# Designing a minibinder against a putative 3-ketoacyl-acyl carrier protein reductase

Target, a putative reductase from leotiomyceta (possibly just one domain): MTDNNIKGRLALITGASGGIGAACARDLAIRGLHLALTYWKNKNALLDVVSKIRALTPETSKLRISIHQVDLSQVDQITRLFDEIRDHHHKHIDILVSNAGYGKRIVNIWYETTRDKIIR

Starting binder, 70 residues: MPRVVVAEDEIVLSDPDDEDLKNAVREVGKDVFEDFKEKNPGLKNPDLEMEFEGNIFTVRIVADDPAALQ

Structure prediction before any mutation:
Amino acid sequence: MTDNNIKGRLALITGASGGIGAACARDLAIRGLHLALTYWKNKNALLDVVSKIRALTPETSKLRISIHQVDLSQVDQITRLFDEIRDHHHKHIDILVSNAGYGKRIVNIWYETTRDKIIR
Amino acid sequence: MPRVVVAEDEIVLSDPDDEDLKNAVREVGKDVFEDFKEKNPGLKNPDLEMEFEGNIFTVRIVADDPAALQ
């Protein structure tokens, strides 16, 4: 099945520096999604993930990939994260991958900041 | 044999009616599971549990409790 209908969409991936988050980032990038990735303390691990993603194919080397430091325990930092993403990508977030805990908090803030753009 | 969740993730879609994205996300879950097994070859009897509940996709990787392994 072709995935042409999902290319160019935007994914936010929290806790993307390793484990399932890194694997999700890689696989979504292969499918043509732009990425907003978060870390808290280990930027170098996330930079390694980004470097590996950009090396996968010519298409993944051209993706818009943003990196955001965020302490997910802090509501004001989550609000700032969404501002940073909007400023960088100028696009609606189509997928949230919640891999670092606090998922309900992040989803609630996401809905509040983009309510007019989320269907149902 | 006791089973434990060794990895877990939630993927939330902005549009619960986007079937193309849901299909892609299901395939992501399968690919992530294969990658996880490859990177964790010591897991005993690993299984993938995944499901949509509305616009929320849950991925759980379960395996036999590693405390029962040598």
């Amino acid at each position: 099945m072709t995935d042409n209908n999902i290319k160019g969409r935007l994914a936010l991936i929290t806790g993307a520096s390793g484990g399932i988050g890194a694997a999700c980032a890689r696989d979504l990038a292969i499918r043509g999604l732009h990425l907003a990735l978060t870390y808290w303390k280990n930027k170098n691990a996330l930079l390694d993930v980004v470097s590996k993603i950009r090396a996968l194919t010519p298409e993944t080397s051209k993706l818009r990939i943003s990196i955001h430091q965020v302490d997910l325990s802090q509501v004001d930092q989550i609000t700032r994260l969404f501002d940073e993403i909007r400023d960088h990508h100028h696009k609606h977030i189509d997928i949230l991958v919640s891999n670092a805990g606090y998922g309900k908090r992040i989803v609630n803030i996401w809905y509040e900041t983009t309510r007019d753009k989320i269907i149902r | 044999m006791p089973r434990v969740v060794v990895a877990e993730d939630e993927i939330v879609l902005s549009d619960p009616d986007d079937e193309d994205l849901k299909n892609a996300v299901r395939e992501v879950g399968k690919d992530v599971f294969e990658d996880f097994k490859e990177k964790n070859p010591g897991l005993k009897n690993p299984d993938l549990e995944m499901e949509f509940e509305g616009n929320i996709f849950t991925v759980r990787i379960v395996a036999d409790d590693p405390a029962a392994l040598q």

The site has two main parts. The binder's first strand pairs with the target strand running from I95 to S98, while its first helix lies across a target helix bearing I20, A23, C24, R26, D27, L28 and R31. The connecting stretch of the binder meets target N5, I6, R9, D94 and W110. All structures and binding changes here are computed, with nothing measured in the lab.

## The helix face and the paired strand

The first mutant combines A24→L and E27→G in the binder's helix. A24 only grazes target I6 and R31, and E27 only grazes target D27 and R31. Predicted affinity is higher than for the starting design, so this becomes the current lead. L24 nestles against target I6, L28, R31 and L33, and the G27 backbone hydrogen bonds to target R31. Leucine probably fills a hydrophobic hollow that alanine leaves open, and glycine removes an acid near target D27, but their contributions can't be separated.

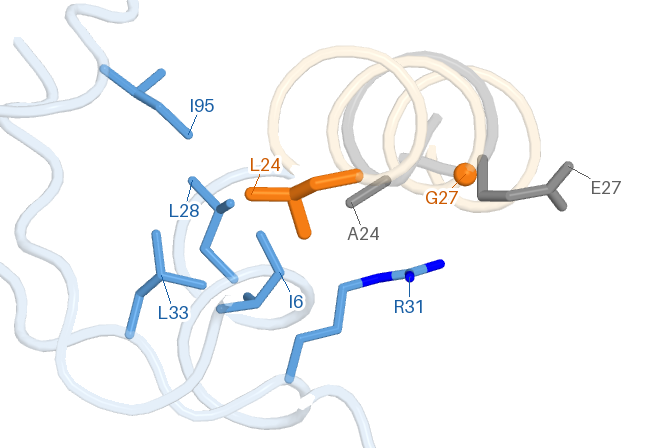
A24→L and E27→G by target I6, L28, R31, L33 and I95, with old side chains gray, new ones orange and target residues blue. Dashes in these pictures mark polar contacts in a single prediction; the text goes by what most predictions agree on, which may be fewer bonds.

D31→E lengthens a binder acid that forms a salt bridge with target R31 while resting against the like-charged target D27. In simulations, this mutant is predicted to bind about as favorably as the current lead, which stays. Glutamate loses the bridge and remains near target D27, so that bridge seems dispensable.

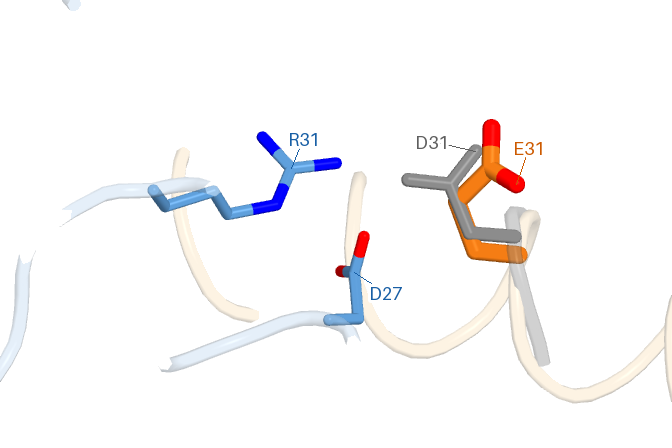
D31→E beside target D27 and R31.

L24→Y and V32→F put two aromatics on the helix. L24 occupies the hollow just described, and V32 touches target I20, A23 and C24. The complex is predicted to be far weaker than with the current lead. No reliable binding arrangement emerges. Crowding is plausible, though either ring could be responsible.

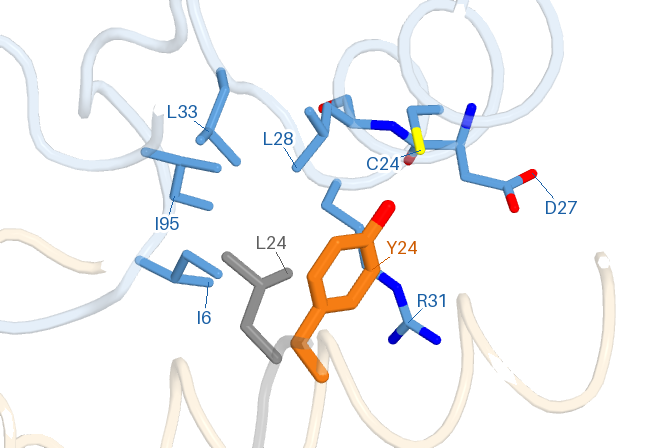
L24→Y among target I6, L28, R31, L33 and I95.

On the binder's strand, V12→W replaces a residue that pairs its backbone with target L96 and touches target V107 and W110. Predicted affinity is similar, and the current lead is kept. Tryptophan preserves the pairing and contacts target L96, V107 and Y111, apparently trading one set of packing partners for another.

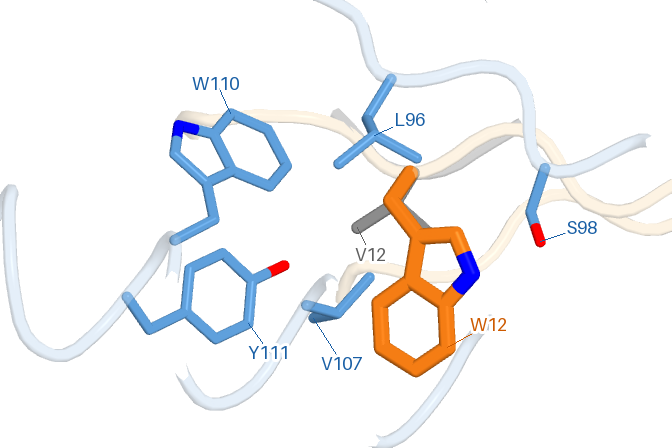
V12→W near target L96, V107, W110 and Y111.

G27→W comes with D35→Y. G27 has its backbone bond to target R31, and D35 makes a salt bridge with target R26. In simulations, this mutant is predicted to bind less favorably than the current lead. W27 lies against target R31 and Y35 against target A23, but both polar interactions are gone. The added ring contacts may be poor compensation.

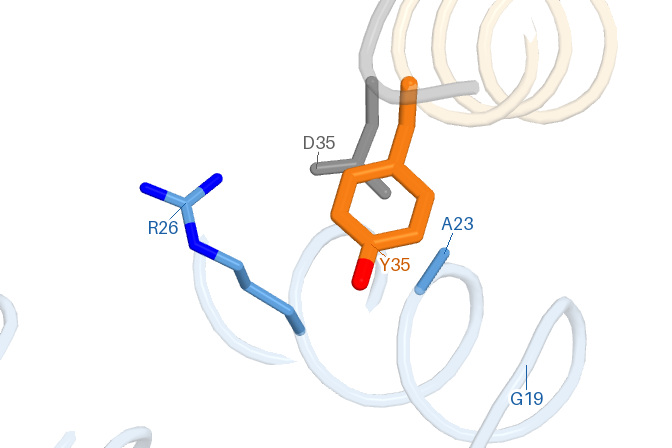
D35→Y near target G19, A23 and R26.

D35→N alone removes the charge facing target R26 while keeping the side chain's size. The complex is predicted to be about as tight, so the current lead stands. Asparagine merely brushes target A23. Losing this bridge costs little, which suggests that the previous drop owes more to one or both rings, or to losing glycine.

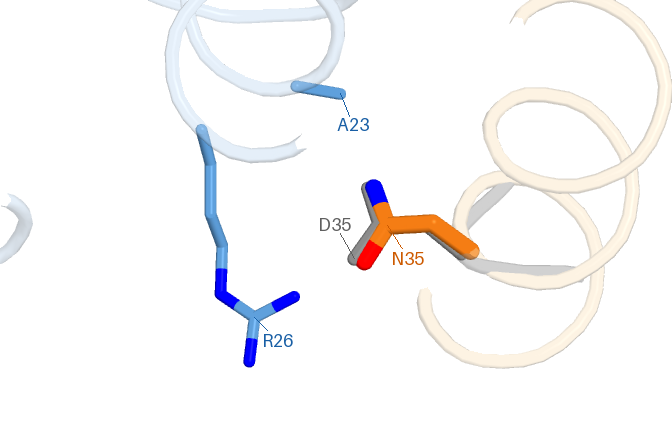
D35→N beside target A23 and R26.

## The connecting loop and the helix ends

S14→G strips a binder loop residue that touches target D94 and W110 and hydrogen bonds to the D94 backbone through both its main chain and its side chain. Predicted affinity is similar, and serine stays. Glycine retains only the main-chain bond, which appears to be enough.

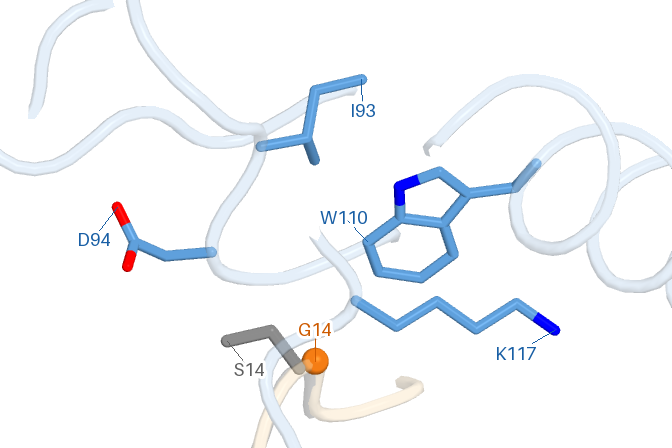
S14→G near target I93, D94, W110 and K117.

K39→Q changes a residue far along the binder's helix that has no persistent target contact. In simulations, it is expected to bind about as favorably as the current lead and is not adopted. Glutamine finds no lasting partner either, as suits a peripheral position.

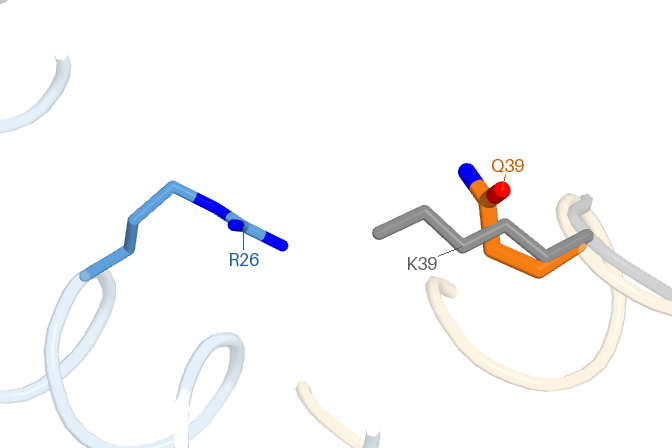
K39→Q with target R26.

L21→R and K39→Y alter both ends of the helix. L21 sits against target R9, D94 and I95, while K39 is largely free. The complex is predicted to be less tight than with the current lead. R21 touches target I6 and forms a salt bridge with target D94, and Y39 rests on target R26. However, R21 also brings positive charge close to target R9, and the binder loses its bridge from D18 to R9 and its hydrogen bond from D20 to target N5. That disruption makes arginine the likelier cause, though it is not tested alone.

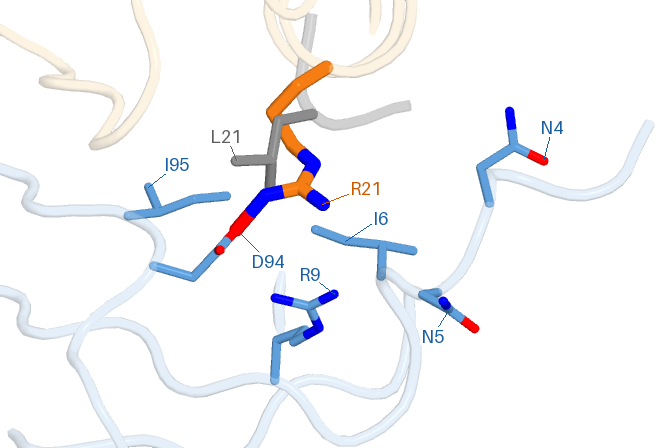
L21→R among target N5, I6, R9, D94 and I95.

P16→I swaps a binder loop proline that makes no consistent target contact. Predicted affinity is similar, leaving the current lead in place. Isoleucine makes none either, so the extra hydrophobic surface presumably goes unused.

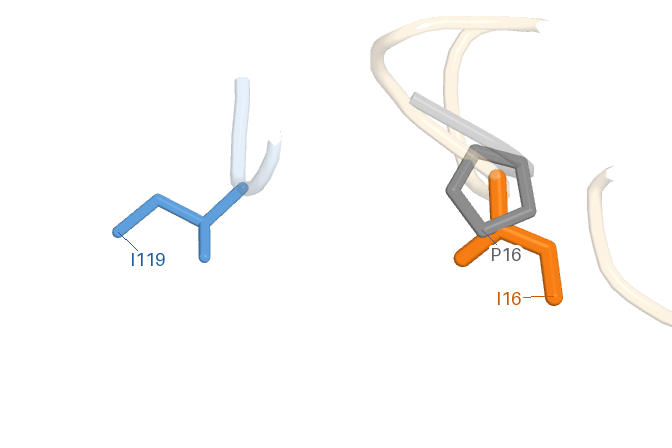
P16→I with target I119.

L21→Y is paired with D31→V, replacing the leucine by target R9, D94 and I95 and the acid by target D27 and R31. In simulations, this mutant is predicted to bind far less favorably than the current lead. There is no dependable model of the complex to inspect. Tyrosine may be too bulky, and valine is a relatively poor helix former, but the cause remains unresolved.

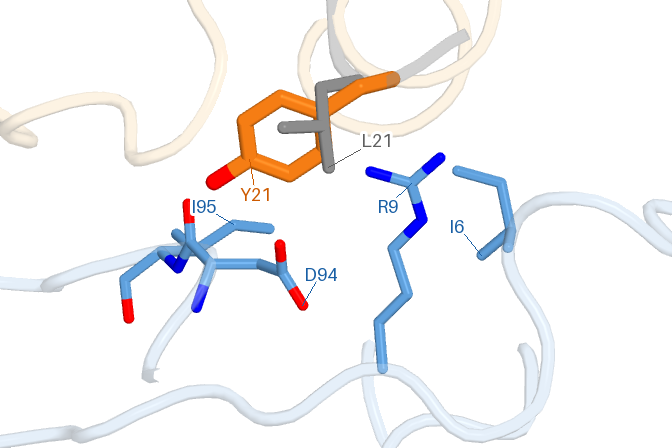
L21→Y, laid onto the earlier design's pose, near target I6, R9, D94 and I95.

## The strand edge and the surroundings of target I6 and D94

D9→T changes a binder strand residue that leans on target I20. The complex is predicted to be tighter, and this mutant becomes the current lead, with L24 and G27 carried along. Threonine keeps the I20 contact and adds hydrogen bonds to target N99 and the backbone of target S98. It likely fits because it favors strands and offers both a hydroxyl for polar partners and a methyl for a greasy neighbor.

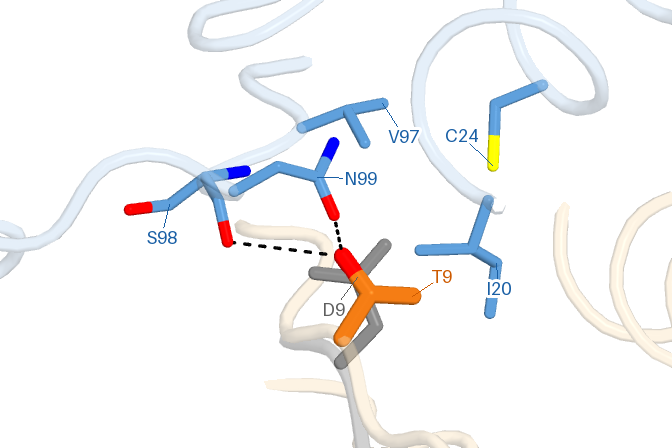
D9→T among target I20, C24, V97, S98 and N99.

S14→P and L24→A replace the serine bonded to target D94 and the leucine packed among target I6, L28, R31 and L33. Predicted affinity is lower than for the current lead. Proline, lacking a backbone NH, loses the bonds to D94 and touches only target W110. Alanine again barely reaches target I6 and R31, and the bond from binder G27 to R31 disappears. Either substitution could explain the decline.

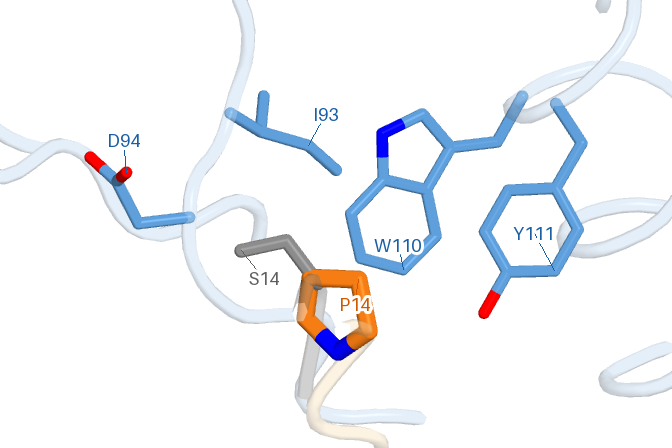
S14→P near target I93, D94, W110 and Y111.

D20→N neutralizes a binder helix residue that hydrogen bonds to target N5 and touches N5 and I6. In simulations, it is expected to bind about as favorably as the current lead, which is retained. Asparagine keeps the I6 contact and bonds to the backbone of target N4 instead, apparently an even exchange.

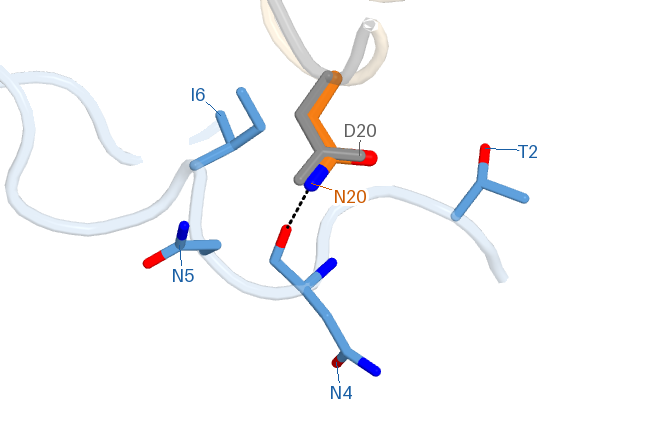
D20→N beside target T2, N4, N5 and I6.

E8→D accompanies L24→F. On the binder's strand, E8 only skims target I20 and N99, while L24 fills its hollow. The complex is predicted to be less tight than with the current lead. D8 is just as marginal, and F24 keeps leucine's partners while adding target D3 and I95. Nearby, binder I11 loses target I95, D20 stops packing on target N5, and L21 shifts from target R9 toward I6. The ring may be displacing its neighbors, although E8→D can't be ruled out.

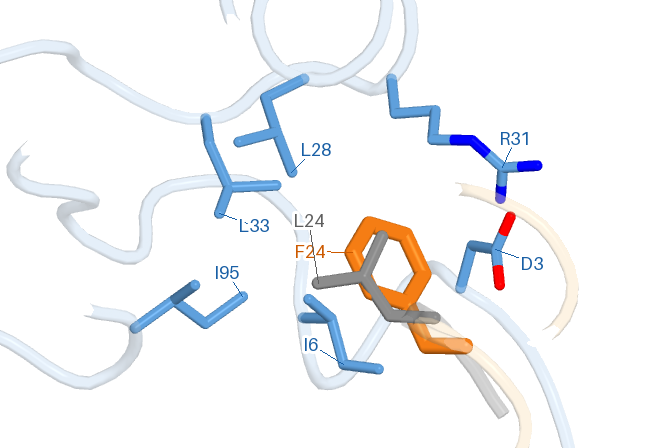
L24→F among target D3, I6, L28, R31, L33 and I95.

S14→K and D18→E lengthen two binder loop residues, one contacting target D94 and W110, the other bridging to target R9. Predicted affinity is similar, and neither is kept. K14 preserves the main-chain bond and the packing, and E18 preserves the bridge, so this edge seems to have room for longer side chains.

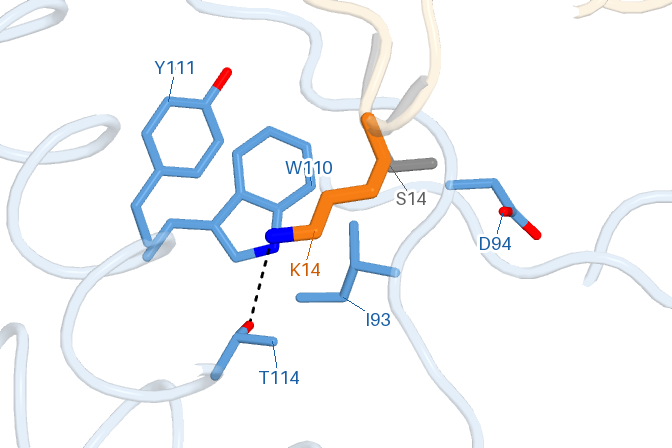
S14→K near target I93, D94, W110, Y111 and T114.

S14→Y puts a ring in place of the same serine by target D94 and W110. In simulations, this mutant is predicted to bind about as favorably as the current lead, which again stays. Tyrosine keeps the main-chain bond and also reaches target H92, Y111, T114 and I118. Binder I11 loses target I95 and L24 loses target L28, which may offset those gains.

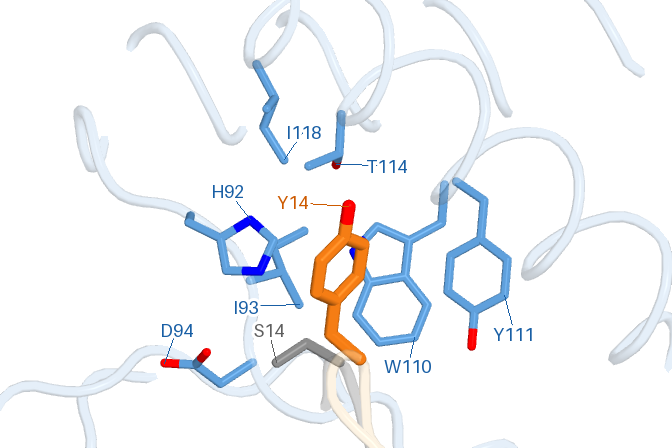
S14→Y among target H92, D94, W110, Y111, T114 and I118.

L21→Q makes the residue against target R9, D94 and I95 polar but uncharged. The complex is predicted to be about as tight, so leucine stays. Glutamine still touches target I95 and hydrogen bonds to target D94, suggesting that this position need not be strictly hydrophobic.

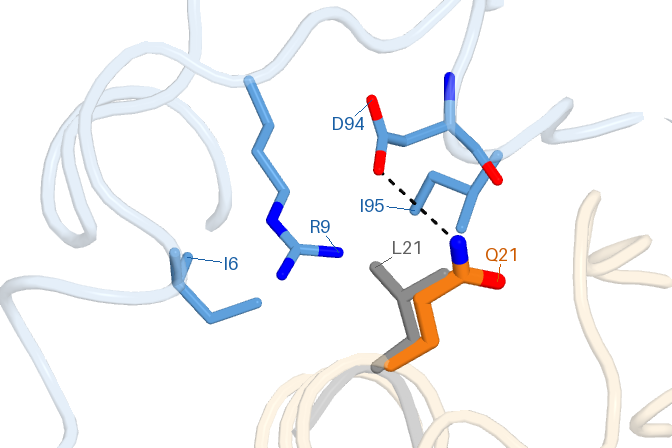
L21→Q near target I6, R9, D94 and I95.

## The assembled interface

The best design overall carries D9→T, A24→L and E27→G. It is predicted to bind far better than the starting design, with a confidently modelled interface.

Final binder: MPRVVVAETEIVLSDPDDEDLKNLVRGVGKDVFEDFKEKNPGLKNPDLEMEFEGNIFTVRIVADDPAALQ

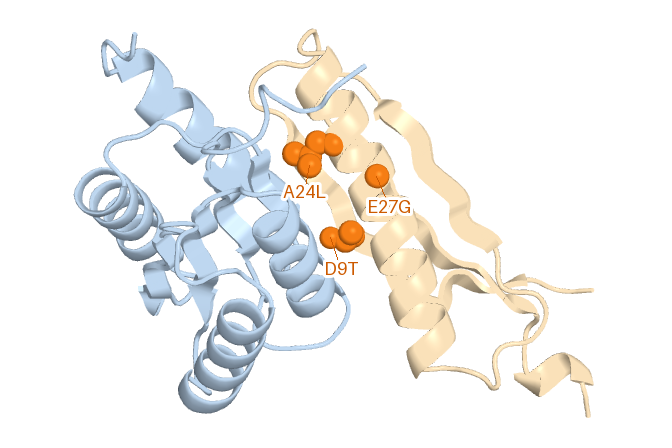
The whole final complex, with the target pale blue, the binder pale orange and side chains that differ from the start as orange spheres.

The predictions favor a binder whose E10, V12 and S14 backbones pair with target S98, L96 and D94, with I11 covering target I95 and V97. Threonine suits binder position 9, where it can touch target I20 and hydrogen bond to target S98 and N99. On the binder's helix, they favor leucine at 24 for the hollow formed by target I6, L28, R31 and L33, together with glycine at 27. V28 and V32 supply compact hydrophobic contacts along the target helix, and position 21 takes leucine or glutamine.

Binder positions 12, 14 and 16 tolerate considerable change, and the salt bridges from D31 and D35 each look expendable. The things to avoid are aromatics along the helix face, alanine at 24, arginine at 21 beside target R9, and proline at 14. Each of those warnings rests on double mutants, so treat them as leanings in the predictions rather than as isolated effects.